The starting design is a 94-residue minibinder modelled against an L,D-transpeptidase from Actinomyces oris. Its third strand pairs with a target strand, while its second helix rests on nearby side chains. All structures and binding outcomes here are computational estimates, and none has been measured.

Target: MPHSTENRVVPNGPERFAYQAKAGEKWVDVNLTDSTPTAYEGQKVVYGPILINHGGVGHETVTGNYKIYLRYQAQDMGCTPEWPYCERGVPWVSYWLDSYALHGAPWVKEFGIGTDESSHGCINIPVPDAQAIWQWSEIGTTVVTHY

Starting design: DAELDAALLSMGFTEEDRREIARAFREAARSGRPRYKAEPTAEPGRYALRLFVYDPDDPDADEDEGILVELDVDEEELDALIRILRKQQAEAAQ

The binder's Glu70 and Asp72 make backbone hydrogen bonds with the target's Arg71 and Tyr69, respectively. The binder's Phe13, Asp17, Glu20 and Ile21 cover the target's Tyr69, Leu70 and Tyr72. Each step edits the binder and is compared with the template, the best design so far.

## Step 1: T41V, E70W

The binder's Thr41 and Glu70 pack on the target's Ile139, and Glu70 forms a salt bridge with its Arg71. Would more hydrophobic side chains serve better? The pair is computed to be strongly unfavorable, with no reliable pose. Tryptophan cannot keep the salt bridge, a plausible cause.

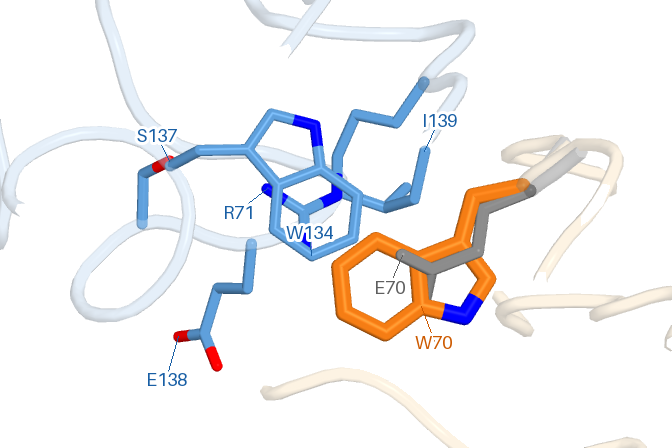
E70W overlaid on the template's pose near target Arg71 and Ile139, with the old side chain gray, the new orange and target residues blue. Here and below, any dashes link polar atoms that lie close in one sampled model; a bond that most other predictions lack is treated as absent in the text.

## Step 2: E16R

The binder's Glu16 only grazes the target's Gly78, Trp83 and Ser99. What does reversing its charge do? The edit is computed to be favorable and enters the template. Arg16 packs against and hydrogen bonds to the target's Tyr95, probably thanks to its longer reach, although the binder's Asp64 loses a hydrogen bond to target Gln73.

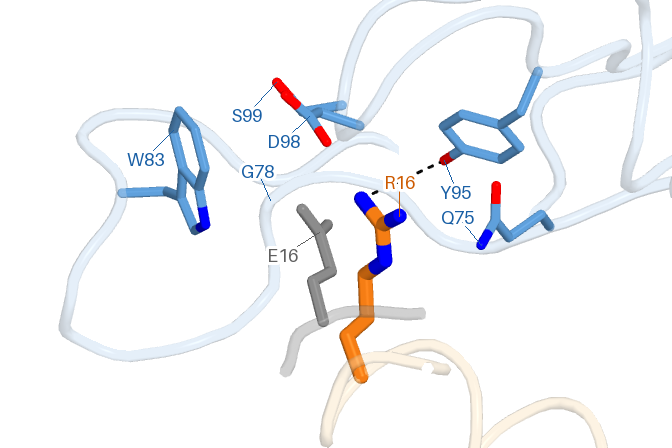
E16R near target Gly78, Tyr95 and Ser99.

## Step 3: R16E, D17N, E20L, L71M

The binder's Arg16 holds target Tyr95 and its Asp17 packs on target Leu70, while its Glu20 and Leu71 hardly reach the target. What if all four change? The set is computed to be favorable and is carried forward.

Asn17 keeps the Leu70 contact, packs on target Tyr95 and hydrogen bonds to target Tyr72. Leu20 packs on target Tyr72 and Gln75, Glu16 bonds to the backbone of target Gly78, and Met71 stays marginal. A neutral amide may suit this largely hydrophobic patch better than a carboxylate, but no edit can be credited alone.

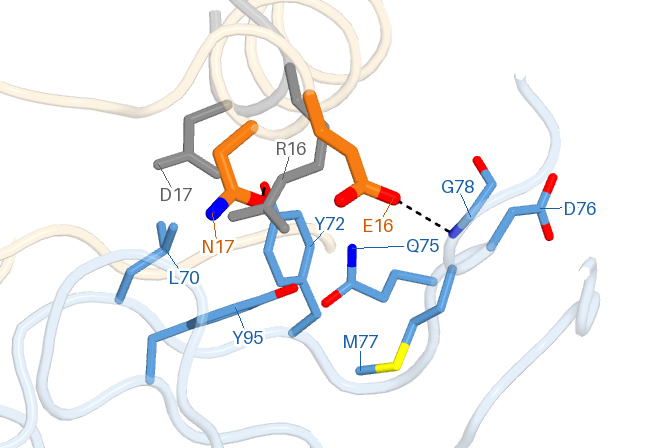
D17N and R16E near target Leu70, Tyr72, Gly78 and Tyr95.

## Step 4: E70K, D72E

The binder's Glu70 and Asp72 pair with target Arg71 and Tyr69. Can the first turn positive while the second lengthens? The result is computed to be strongly unfavorable, and no convincing pose emerges. Lysine would face the positive Arg71, likely replacing attraction with repulsion.

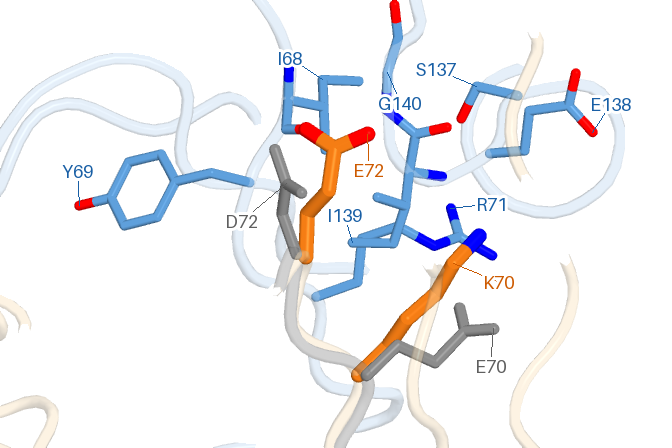
E70K and D72E overlaid on the template's pose near target Tyr69 and Arg71.

## Step 5: E16D, L20H, I21Y, A48M

The binder's Glu16 bonds to target Gly78, while its Leu20, Ile21 and Ala48 pack on target Tyr72, Leu70 and Ile139, respectively. How do a shorter acid and three larger side chains fare? Together they are computed to be strongly unfavorable, leaving the placement uncertain. Crowding at positions 21 and 48 is one possibility.

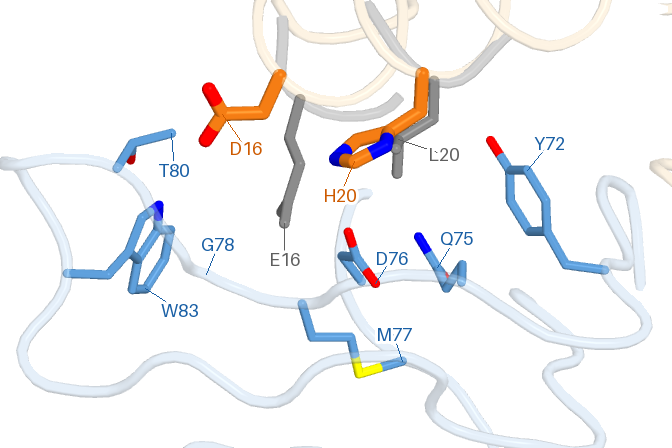
L20H and E16D overlaid on the template's pose near target Tyr72, Gln75 and Gly78.

## Step 6: N17Y, V69N

The binder's Asn17 sits against target Leu70, Tyr72 and Tyr95, and its Val69 packs on Tyr72 too. Does this patch welcome a ring and a relocated amide? The edits are computed to be strongly unfavorable. The binder shifts, with Tyr17 on target Gly89 and Asn69 just brushing target Ala74. The original site may lack room for the ring or miss valine's hydrophobic surface.

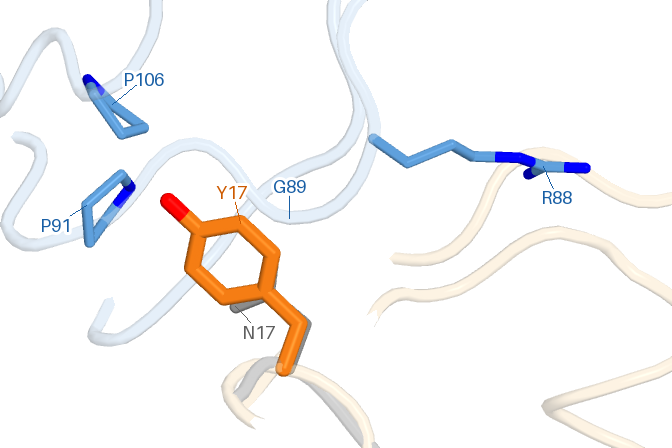
N17Y near target Gly89 and Pro91, with the two binders superimposed.

## Step 7: G66Y, D72M

The binder's Gly66 scarcely meets target Gln73, and its Asp72 packs on target Tyr69 and Ile139. What comes of enlarging both? This change is computed to be favorable and updates the template.

Tyr66 packs on Gln73, and the binder's Ile67 gains a backbone pairing with that residue. Met72 keeps the aspartate's contacts. The added packing and longer strand pairing probably outweigh two contacts lost by the binder's Thr41 and Glu65.

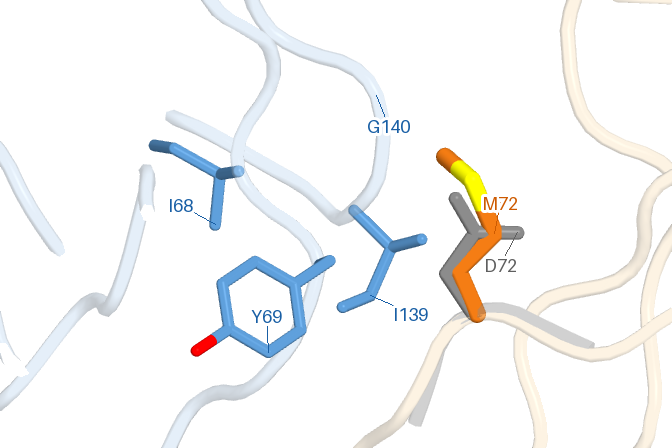
D72M near target Tyr69 and Ile139.

## Step 8: E65R, Y66L

The binder's Glu65 lies at the fringe of target Gln73, where its Tyr66 packs. Can arginine and leucine stand in? The swap is computed to be unfavorable. Both barely reach Gln73, the binder's Ile67 loses its backbone pairing, and its Arg23 loses a salt bridge to target Asp76. A flat ring may support this end of the strand better than leucine does.

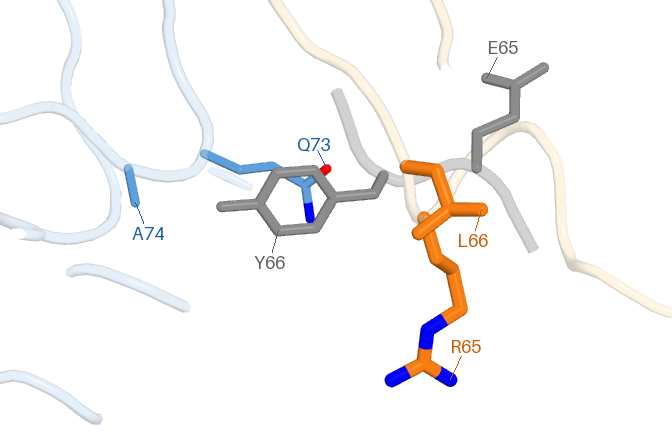
Y66L and E65R near target Gln73 and Ala74.

## Step 9: T14R, Y66L, I67R, M71Y

The binder's Thr14 and Met71 make little contact, its Tyr66 rests on target Gln73, and its Ile67 packs on target Trp134. Will the interface accept these four edits? They are computed to be strongly unfavorable, yielding no dependable pose. Losing the ring while putting a charge beside Trp134 may contribute.

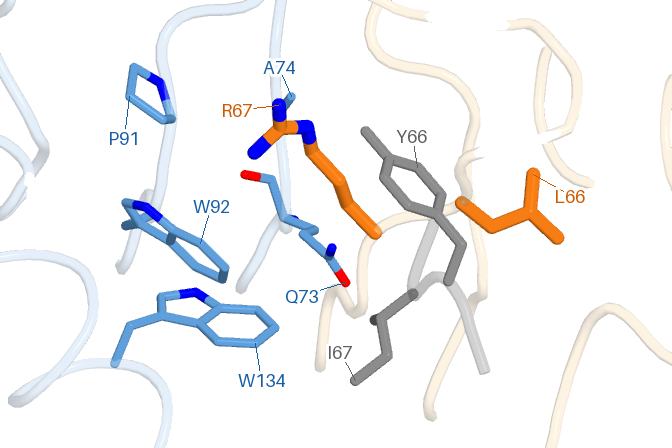
I67R and Y66L overlaid on the template's pose near target Gln73 and Trp134.

## Step 10: E16R, R23F, Y66E, E70W

The binder's Glu16 now only skims the target, its Tyr66 packs on target Gln73, and its Arg23 and Glu70 form salt bridges with target Asp76 and Arg71. What happens when all are replaced? The combination is computed to be strongly unfavorable, with no settled pose. Since E16R helped earlier, removing the salt bridges and Tyr66 is the likelier cause.

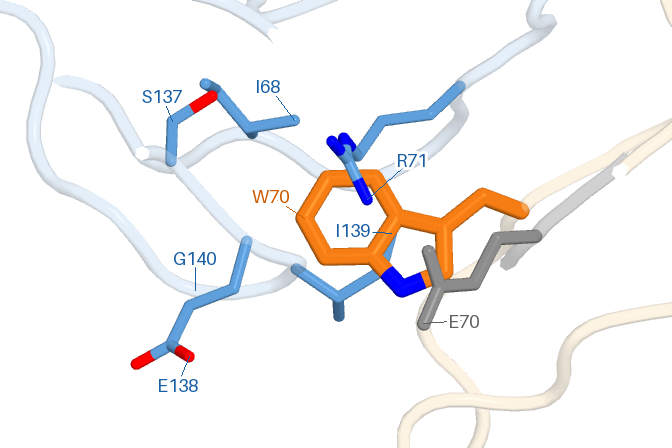
E70W overlaid on the template's pose near target Arg71 and Ile139.

## Step 11: F13K, N17V, I67V, L68R

The binder's Phe13 covers target Tyr69 and Leu70, its Asn17 bonds to target Tyr72, its Ile67 pairs with target Gln73, and its Leu68 is peripheral. How does this set perform? It is computed to be strongly unfavorable.

Lys13 finds no steady partner, Val17 moves to target Tyr69 and Asp98, and Arg68 takes over the Gln73 pairing from position 67. The strand seems to slip out of register as the helix loses its hold on Tyr72.

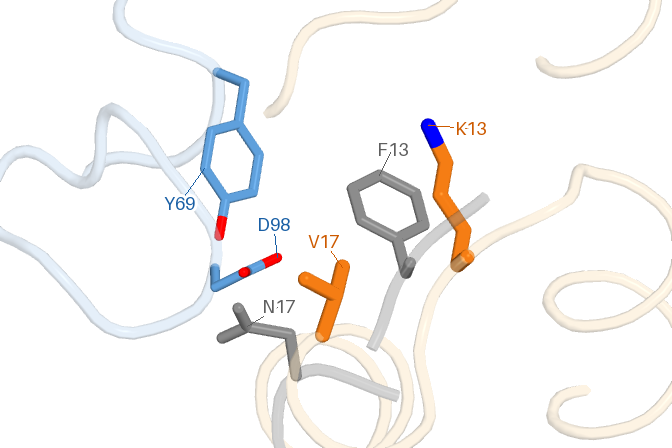
N17V and F13K near target Tyr69 and Asp98, with the two binders superimposed.

## Step 12: E70L, M71V

The binder's Glu70 engages target Arg71, while its Met71 is barely involved. Would two aliphatic residues do? The outcome is computed to be strongly unfavorable. The binder relocates to the target's Phe17, Ala18 and Tyr19, suggesting that the salt bridge helps specify where its strand docks.

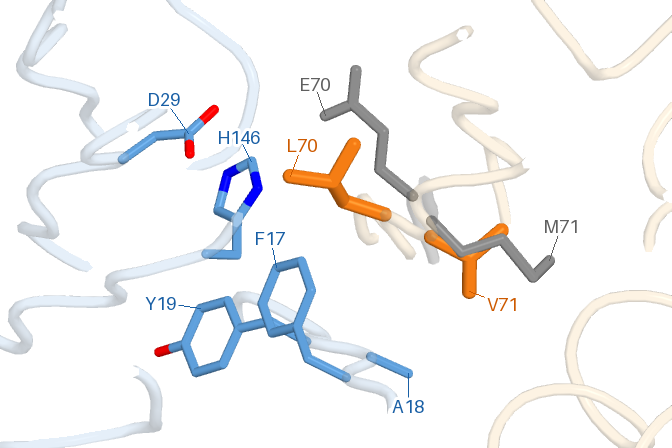
E70L and M71V near target Phe17, Ala18 and Tyr19, with the two binders superimposed.

## Step 13: I67L, E70R

The binder's Ile67 packs on target Trp134, and its Glu70 bridges to target Arg71. What about an isomer and a charge reversal? These are computed to be strongly unfavorable, and the model cannot place the binder reliably. The facing arginines probably repel.

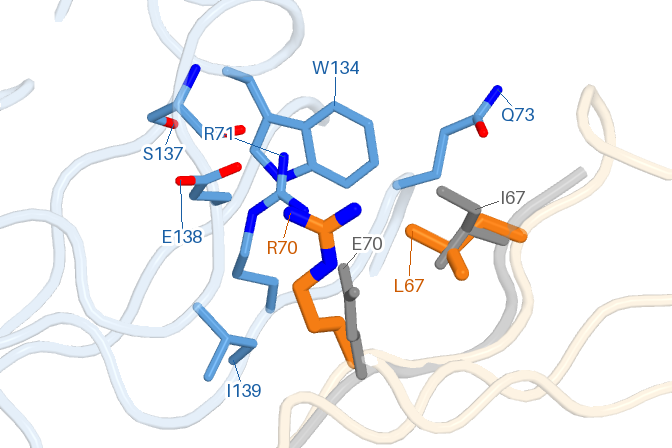
E70R and I67L overlaid on the template's pose near target Arg71 and Trp134.

## Step 14: V69D, E70Q

The binder's Val69 packs on target Tyr72, next to the salt bridge made by binder Glu70. Can the negative charge move one position along? Moving it is computed to be strongly unfavorable, with no trustworthy pose. Neighboring strand side chains point opposite ways, so Asp69 probably cannot replace the bridge and also sacrifices hydrophobic packing.

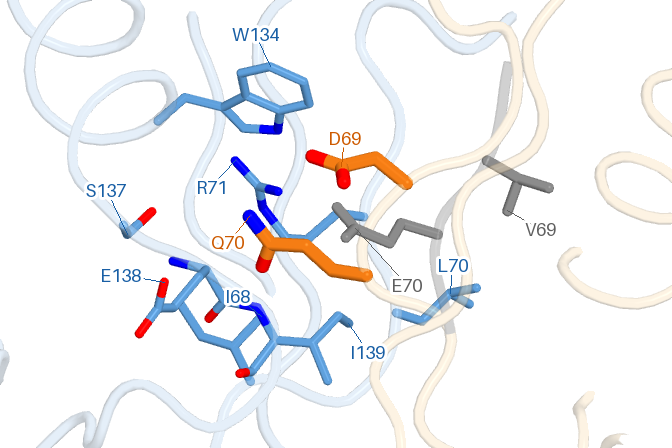
E70Q and V69D overlaid on the template's pose near target Leu70 and Arg71.

## Step 15: Y66F

The binder's Tyr66 packs on target Gln73. Does its hydroxyl matter? The edit is computed to be about neutral, so the template keeps tyrosine. Phe66 packs in the same place, implying that the ring does the work.

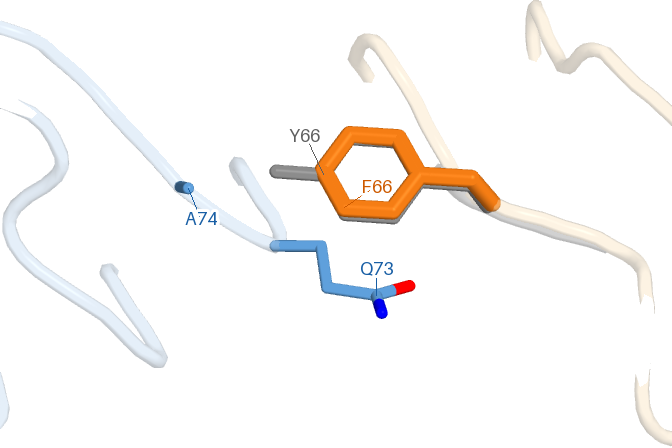
Y66F near target Gln73 and Ala74.

## Step 16: F13Q, I67M

The binder's Phe13 covers target Tyr69 and Leu70, and its Ile67 engages target Gln73 and Trp134. How do more flexible side chains compare? They are computed to be unfavorable. Gln13 hardly touches either partner. Met67 packs on target Arg71, Tyr72 and Trp134 but loses the backbone-to-backbone bond with Gln73. Its wider contact apparently cannot offset these losses.

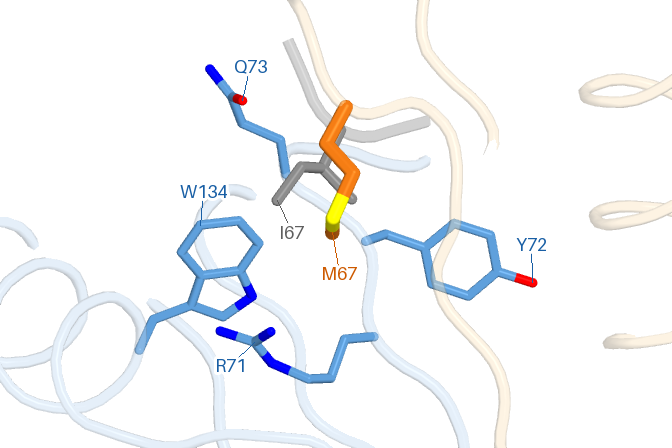
I67M near target Arg71, Tyr72, Gln73 and Trp134.

## Step 17: L20E, M72R

The binder's Leu20 packs on target Tyr72 and Gln75, and its Met72 on target Tyr69 and Ile139. Can charged residues fill these places? The pair is computed to be favorable and joins the template.

Glu20 still packs on Tyr72 and hydrogen bonds to the backbone of target Asp76, despite their like charges. Arg72 retains methionine's contacts, presumably through its long aliphatic stem, and the binder's Thr41 regains Ile139. The new hydrogen bond may help, though neither edit is isolated.

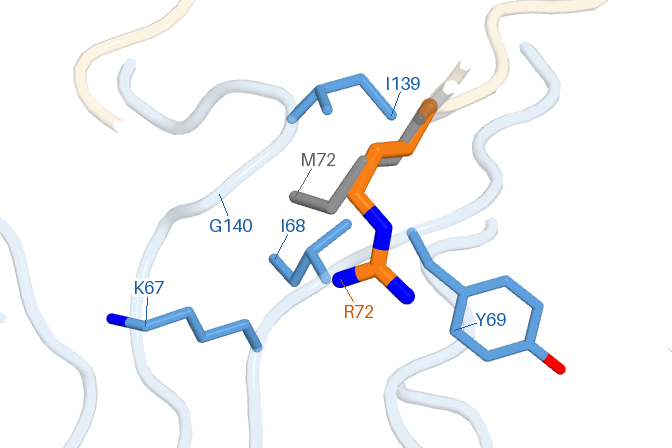
M72R near target Tyr69 and Ile139.

## Step 18: E70D, M71A

The binder's Glu70 bridges to target Arg71, while its Met71 barely meets the target. Is there room to shorten both? Doing so is computed to be strongly unfavorable, and no clear pose remains. Aspartate may fall short of Arg71, or alanine may weaken the binder's own core.

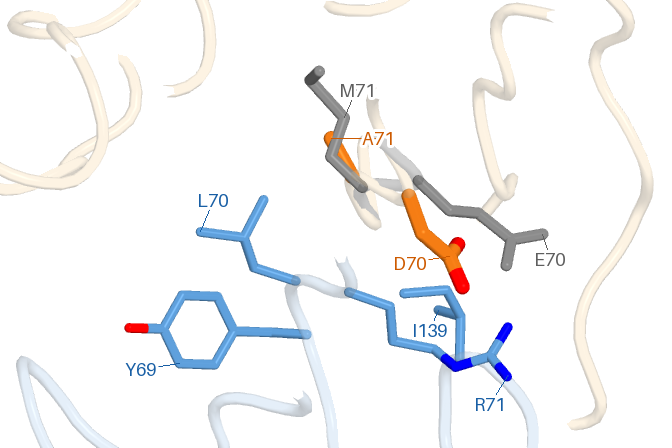
E70D and M71A overlaid on the template's pose near target Arg71 and Ile139.

## What this target wants

The best design comes from step 17 and is predicted to bind far better than the start, with a confidently modelled interface. Its net edits are D17N, G66Y, L71M and D72R.

Final design: DAELDAALLSMGFTEENRREIARAFREAARSGRPRYKAEPTAEPGRYALRLFVYDPDDPDADEDEYILVEMRVDEEELDALIRILRKQQAEAAQ

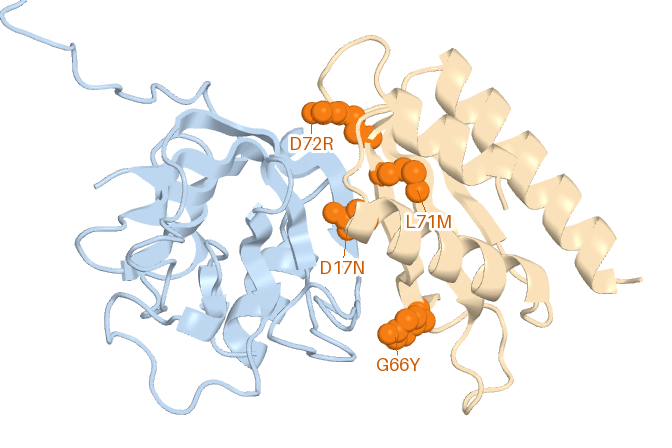
The final complex, with the target pale blue, the binder pale orange and side chains that differ from the start as orange spheres.

The predictions favor a binder strand whose positions 67, 70 and 72 pair with the target's Gln73, Arg71 and Tyr69. Glutamate at 70 appears central: every variant replacing it fares far worse, although each carries other edits. Along that strand, the models prefer an aromatic ring at 66, isoleucine at 67 against target Trp134, and valine at 69. Position 72 accepts long side chains, neutral or positive.

Over the target's Tyr69, Leu70, Tyr72 and Tyr95, the predictions favor phenylalanine at binder position 13, a compact amide at 17 and isoleucine at 21. Positions 16 and 20 are more tolerant. The computed outcomes argue against a positive charge facing target Arg71, polar replacements at binder positions 13 and 69, and edits that disturb the strand pairing.